Client: How does a binder cover exposed hydrophobic side chains on a helical surface while satisfying the acidic groups beside them? My target is a cysteine-rich secretory protein family protein from Salinimicrobium catena.

Target: MKNLTYSFWLLAFSVLTLTSCSKDNLEEIESANLTVKVAPVSYTTLEMEVLDLVNAYRTQEGQTELLLLDEGSRQAATHNSHMIENDEVCHDNFANRYTALVNTEAAKAVSENVAYGFSTAEGVVNAWIKSEGHRDNMIGDHTHFGISIKEGTDGKLYYTNIFVRK

Starting 72-residue minibinder: QTAEEAEEQKTPRFQMQRKIKVALFIRRLNRNMLIEALKNGEADDPKLTTIITTILIIQIKILEPILAALEQ

Predicted starting complex, target first:
């Protein structure tokens, strides 16, 4: 009877040791790969202001604040470049942005708001609040968001705000 | 996006300005909602109209000037 108890103890210890080593190796490899592949995003003052006002509105409406997601902002920047190139406000290639965020960030849901021609964060965020569809995206069941604001060839600003539930 | 802009974003003054801008935004948003309610006749009750008007006066004459002064 003592030998059976000792054997269970040794087996449990061996499993824990093997799991710990494997976990440590996997974390090191994943961390190194992620660091090499992805540069952090830096944000302009205007981009931060839009994010601050979106989160302030979410808090007022009883929702949790969203966390910044750099990959969401990179997807937003790519979409702004597309809109500027085509001189058009649109949601073209949304399925590609969705798929990219599912694959890279394990996104479960993605929504987006776009805008053009606003010069202030308060202006664009107020316009989104007044639009039912845009407002629903802002206060939706999300966990993260990304932002890009780019100047077009006419000197006016293009806005893409991407919302993500992880 | 410059190194100078990124360094300024870390200062306590910059962080305080962000908070002030948020507070002003929320106050203006709520003020505009109250004004629209008055214009649309949603305050048919004289007591409700008085309450809403009093809130607007406090907002415009007291709270917003204080916050605007702090923004500078």
């Amino acid at each position: 009877m003592k030998n059976l108890t000792y054997s269970f103890w040794l087996l449990a210890f061996s499993v824990l040791t093997l799991t710990s080593c494997s976990k440590d190796n996997l974390e090191e490899i994943e961390s190194a790969n992620l660091t090499v592949k992805v540069a952090p995003v830096s944000y302009t003052t205007l981009e931060m202001e839009v994010l601050d006002l979106v989160n302030a509105y979410r808090t007022q409406e009883g929702q949790t604040e969203l966390l910044l997601l750099d990959e969401g902002s990179r997807q937003a920047a790519t979409h702004n470049s597309h809109m500027i190139e085509n001189d058009e406000v649109c949601h073209d290639n949304f399925a590609n942005r969705y798929t990219a965020l599912v694959n890279t960030e394990a996104a479960k849901a993605v929504s987006e708001n776009v805008a053009y021609g606003f010069s202030t964060a308060e202006g664009v965020v107020n316009a989104w609040i007044k639009s039912e569809g845009h407002r629903d995206n802002m206060i939706g069941d999300h966990t993260h968001f990304g932002i890009s604001i780019k100047e077009g060839t006419d000197g006016k600003l293009y806005y893409t705000n991407i919302f993500v539930r992880k | 996006q410059t190194a100078e802009e990124a360094e300024e974003q870390k200062t306590p003054r910059f962080q305080m300005q962000r908070k002030i801008k948020v507070a002003l935004f929320i106050r203006r948003l709520n003020r505009n909602m109250l004004i629209e309610a008055l214009k649309n006749g949603e305050a048919d009750d004289p007591k409700l109209t008085t309450i809403i008007t009093t809130i607007l006066i406090i907002q415009i004459k007291i709270l917003e000037p204080i916050l605007a002064a702090l923004e500078q």

Consultant: Burying hydrocarbon is favorable, but taking water from a charge is costly without a partner. Every structure and binding effect here is computed, not measured. Each binder mutant is compared with the template, the best design so far.

Client: Binder F25 touches target L53, E122 and V125, and I26 touches target A56 and Q60. Does F25L with I26E weaken the interaction?

Consultant: Yes, predicted binding is far weaker, with no reliable placement. Losing the ring or putting a charge beside A56 could each be responsible.

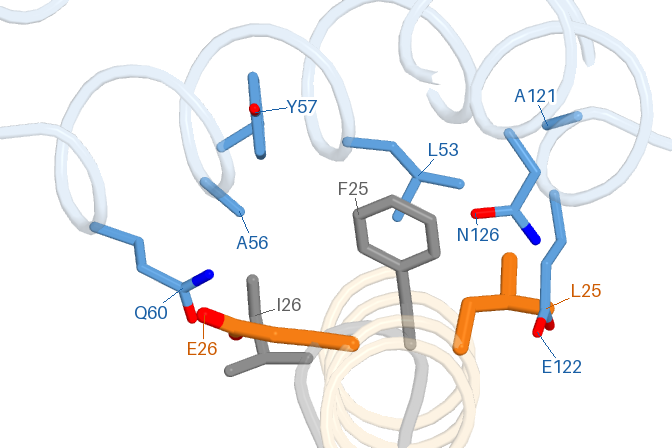
F25L and I26E overlaid on the template pose near target L53, A56 and Q60, with old side chains gray, new ones orange and target residues blue. Here and below, any dashes link polar atoms that lie close in one sampled model; a bond that most other predictions lack is treated as absent in the text.

Client: How does binding shift with F25H alone, replacing that same ring?

Consultant: It shifts sharply downward in the prediction, and the pose is uncertain. Histidine is probably too polar for target L53 and V125.

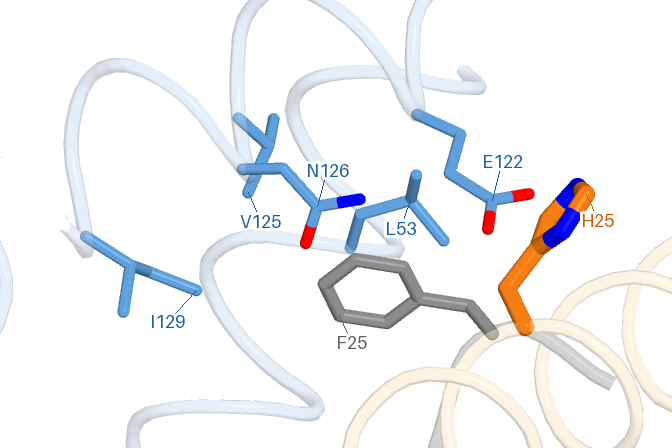
F25H overlaid on the template pose near target L53 and V125.

Client: Binder E8 has no steady contact, while K21 forms a salt bridge with target E49. Does the E8L, K21R mutant bind more tightly?

Consultant: Yes, it is predicted to, and it becomes the template. L8 makes no lasting contact, and R21 keeps the bridge. Arginine may pair better, or leucine may stabilize its helix, but their effects aren't separated.

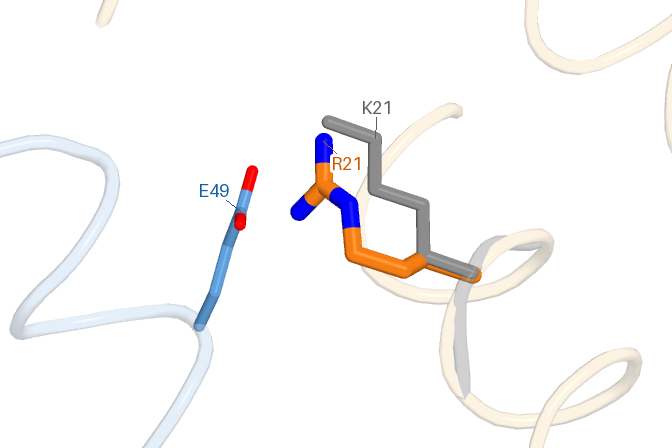
K21R beside target E49.

Client: Binder Q9 hydrogen-bonds to the target's Y43 backbone and touches M48. Does Q9N weaken the interaction?

Consultant: Yes, the modelled interaction weakens. N9 still touches M48, but the binder moves, and both it and binder Q1 lose their bonds to Y43. Asparagine seems too short to reach.

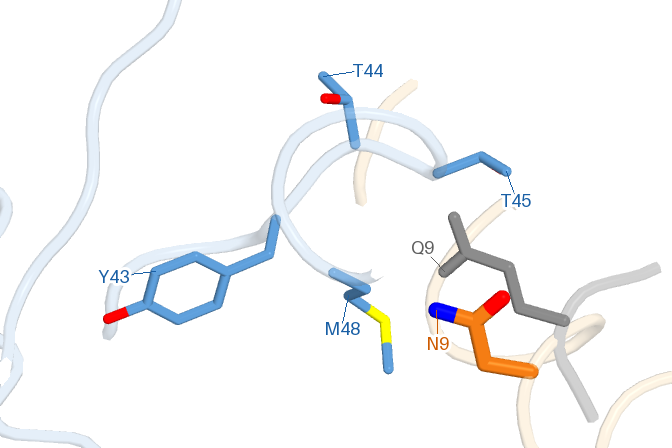
Q9N near target Y43 and M48.

Client: Binder R18 and R21 pair with target D52 and E49, and L29 lies against target Y57 and I129. How does binding shift with R18H, R21E and L29Y?

Consultant: Predicted binding falls steeply, leaving no dependable pose. Lost salt bridges, repulsion from E49 and crowding by tyrosine are all plausible causes.

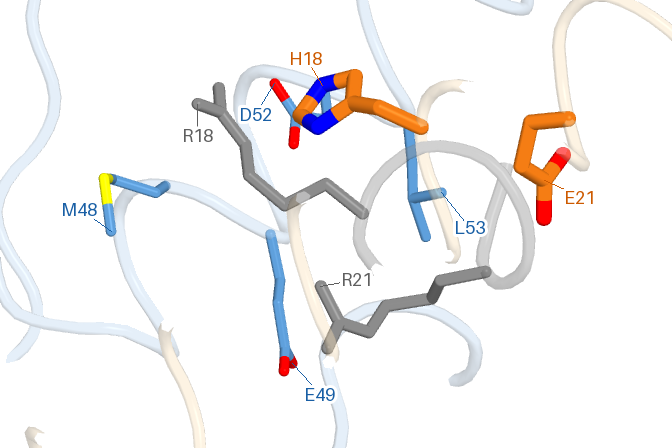
R18H and R21E overlaid on the template pose near target E49 and D52.

Client: Does R18K alone, at the bridge to target D52, bind more tightly?

Consultant: No, computed binding is weaker. K18 touches and bridges D52, and binder R21 joins in, but binder F14 loses target T45 and V22 loses D52. Arginine's shape apparently matters beyond its charge.

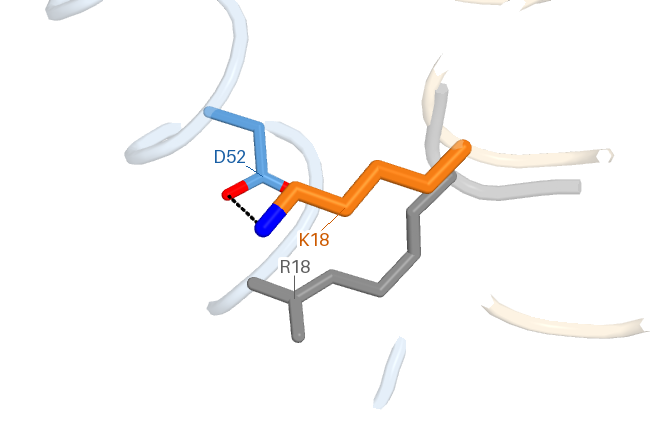
R18K beside target D52.

Client: Binder F25 and I26 cover the patch around target L53 and A56, and N30 hydrogen-bonds to target Q60. Do F25H, I26V and N30L weaken the interaction?

Consultant: Yes, greatly, by prediction, and no clear pose emerges. F25H is already damaging alone, so the other mutations can't be judged.

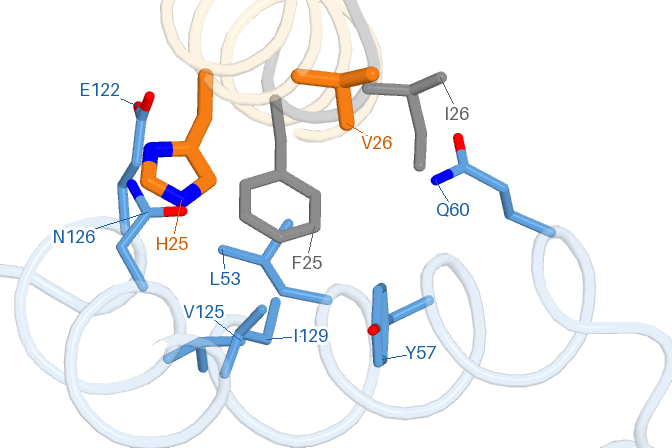
F25H and I26V overlaid on the template pose near target L53, Q60 and V125.

Client: Binder V22 rests against target D52 and A56. Which way does V22L move binding?

Consultant: Far downward, as modelled. L22 touches D52 and L53, and the binder moves, losing its bonds to target Y43 and F14's contact with target T45. The larger side chain probably wedges the helix out of position.

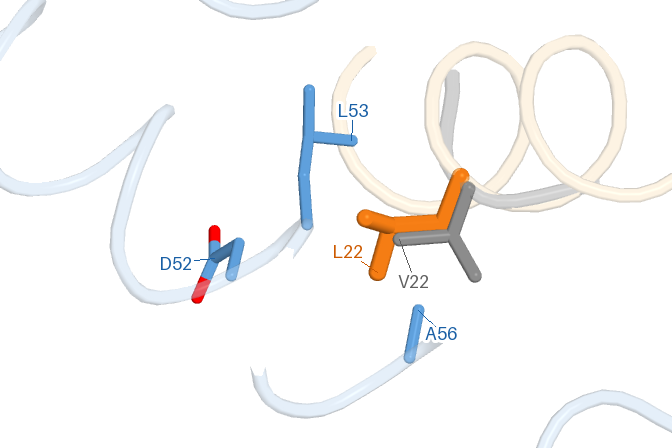
V22L near target D52, L53 and A56, with the old binder overlaid on the new pose.

Client: Binder Q1 touches target S42 and Y43, bonding to the latter's backbone. Does Q1N bind more tightly?

Consultant: No, predicted binding is essentially unchanged, so the template stays. N1 has no steady partner, suggesting that these terminal contacts contribute little.

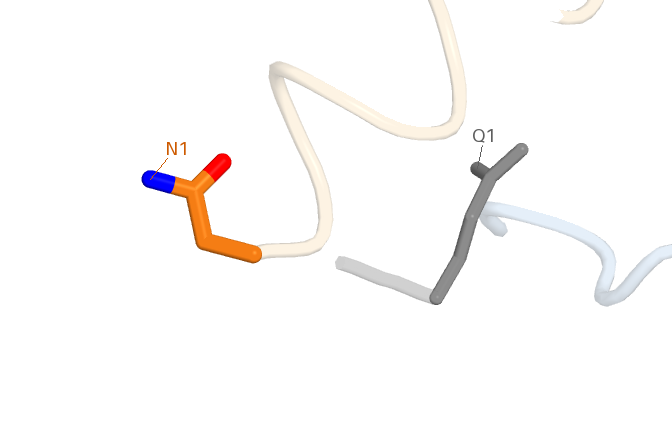
Q1N, with the old binder overlaid on the new pose.

Client: Binder R21 bridges target E49, and F25 meets target L53, E122 and V125. Does R21Y with F25V weaken the interaction?

Consultant: Yes, a large loss is predicted, without a trustworthy pose. Removing the charge and shrinking the hydrophobic side chain may both hurt.

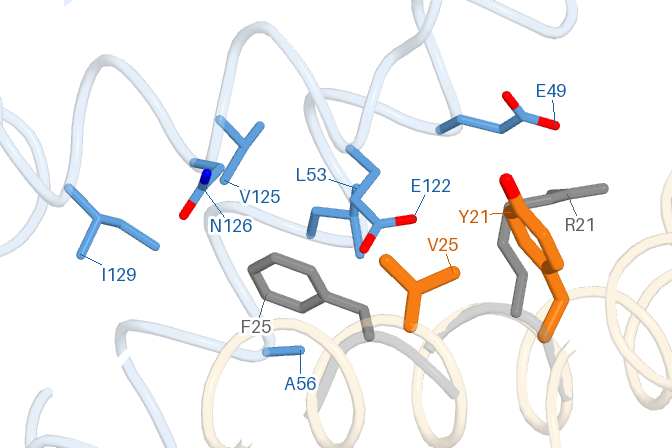
R21Y and F25V near target E49, L53 and V125.

Client: How does binding shift with F25Y, which adds a hydroxyl to that ring?

Consultant: It shifts upward in the prediction, making this the template. The pose adjusts, and Y25 keeps the ring's contacts while touching and hydrogen-bonding to target N126. The hydroxyl likely helps by finding a partner at the patch's polar edge.

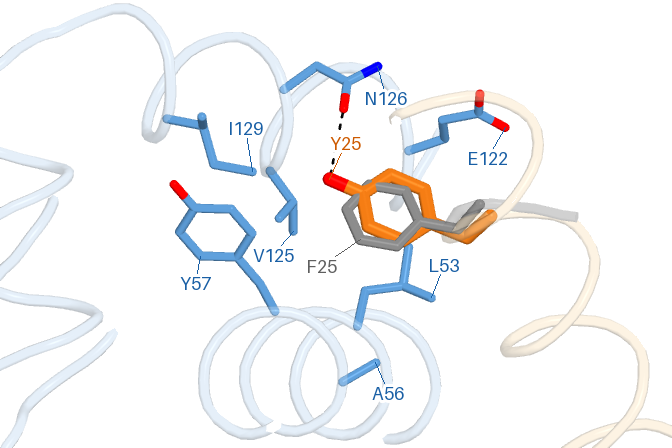
F25Y among target L53, E122, V125 and N126.

Client: Binder I26 now touches target A56, and R28 bridges target E122. Does I26Y with R28N bind more tightly?

Consultant: No, expected binding is far weaker, and the placement is unresolved. Tyrosine may crowd A56, while asparagine cannot keep the salt bridge.

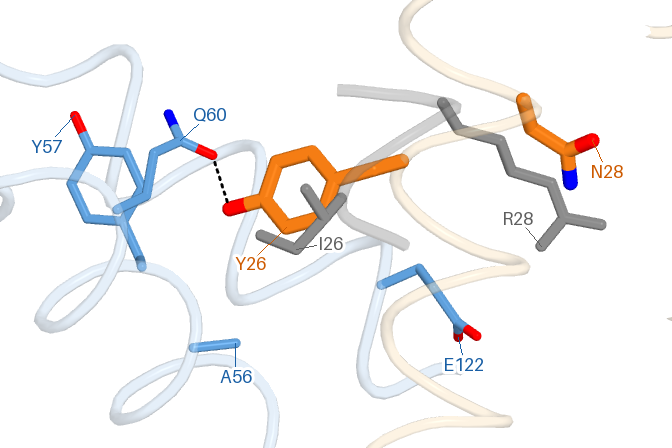
I26Y and R28N near target A56, Q60 and E122.

Client: Binder F14 touches target T45 and M48, Y25 bonds to target N126, and K61 has no steady contact. Do F14Y, Y25F and K61A weaken the interaction?

Consultant: No, the predicted interaction tightens, and all three enter the template. In a shifted pose, F25 meets target L53, E122, V125 and I129. Y14 only grazes its old partners, A61 has none, and binder Q9 loses M48. These contacts don't explain the gain or show that phenylalanine beats tyrosine.

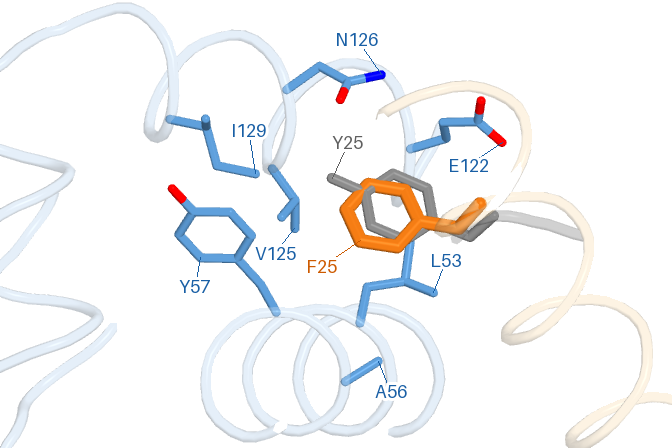
Y25F among target L53, V125, N126 and I129.

Client: Binder Q1 contacts target S42 and Y43, and R18 bridges target D52. How does binding shift with Q1E and R18K?

Consultant: Computed binding goes down. E1 loses those contacts, though binder T2 picks up S42. K18 keeps the bridge, but binder V22 again loses D52. This resembles R18K alone, so lysine may account for it.

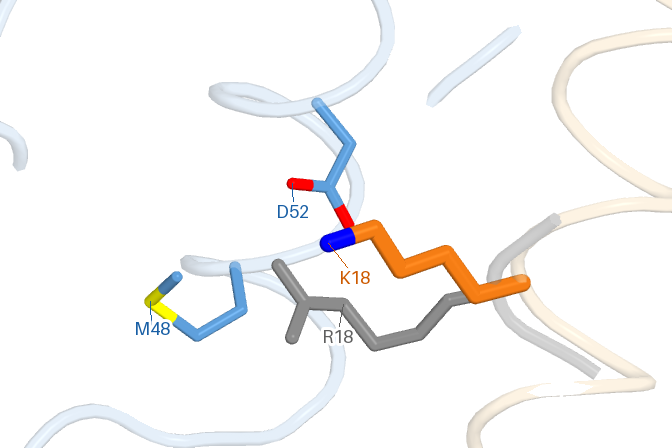
R18K near target M48 and D52.

Client: Does F25M, replacing the ring against target L53, E122, V125 and I129, bind more tightly?

Consultant: No, it is predicted to be weaker. M25 touches target E49, L53 and E122 as the pose shifts. Binder I26 trades target Q60 for L53 and Y57, and binder L29 loses Y57. A flexible chain seems to fill this patch less well.

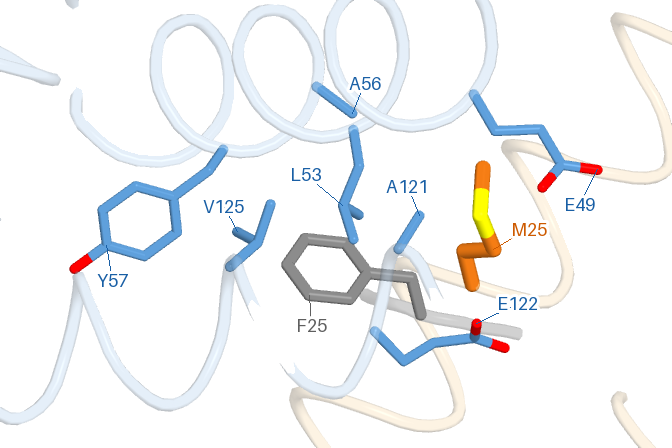
F25M near target E49, L53 and E122.

Client: Binder E5 hydrogen-bonds to target T45, V22 touches target D52, and N30 bonds to target Q60. Do E5S, V22L and N30H weaken the interaction?

Consultant: Yes, the modelled loss is large. S5 hardly reaches T45, L22 adds target L53, and H30 keeps the Q60 bond. The binder moves, and its Q9 loses target Y43. V22L could explain this, given its effect alone.

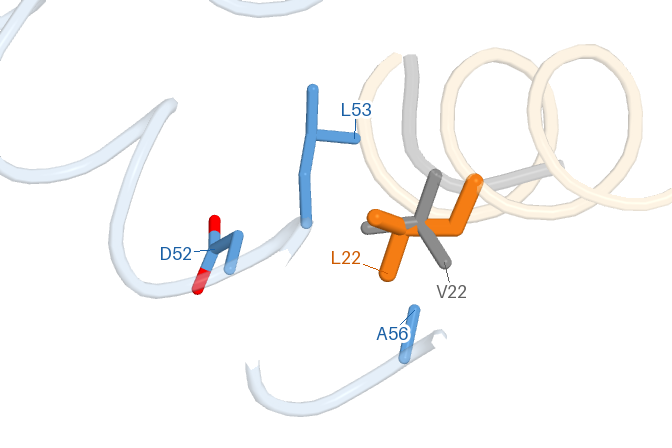
V22L near target D52, L53 and A56.

Client: Which design comes out best?

Consultant: The one carrying E8L, F14Y, K21R and K61A. It is predicted to bind far better than the start, with a confidently modelled interface.

Its sequence: QTAEEAELQKTPRYQMQRKIRVALFIRRLNRNMLIEALKNGEADDPKLTTIITTILIIQIAILEPILAALEQ

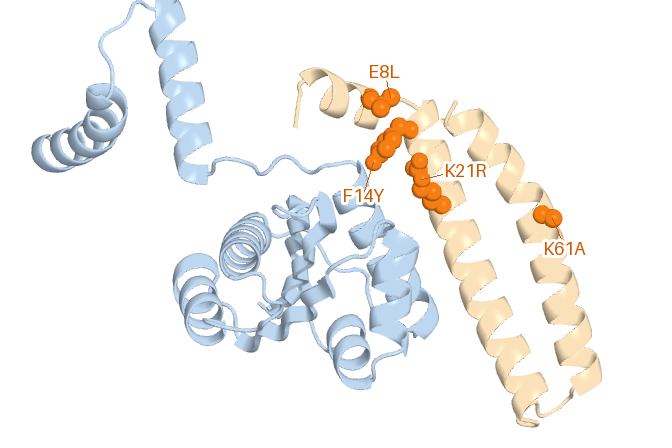
The final complex, with target pale blue, binder pale orange and side chains changed from the start as orange spheres.

Client: So what does this target want from a binder?

Consultant: The predictions favor a helix with a hydrophobic face flanked by arginines. Binder position 25 suits phenylalanine or tyrosine against target L53 and V125, with compact V22 and aliphatic I26 and L29 alongside. Binder R18, R21 and R28 pair with target D52, E49 and E122. Binder E5, Q9 and N30 hydrogen-bond to target T45, Y43 and Q60, though several of these interface positions are never changed alone.

They disfavor histidine or methionine at 25, leucine at 22, lysine at 18 and a shorter amide at 9. Mutants that remove a salt bridge also fare badly, always alongside other mutations.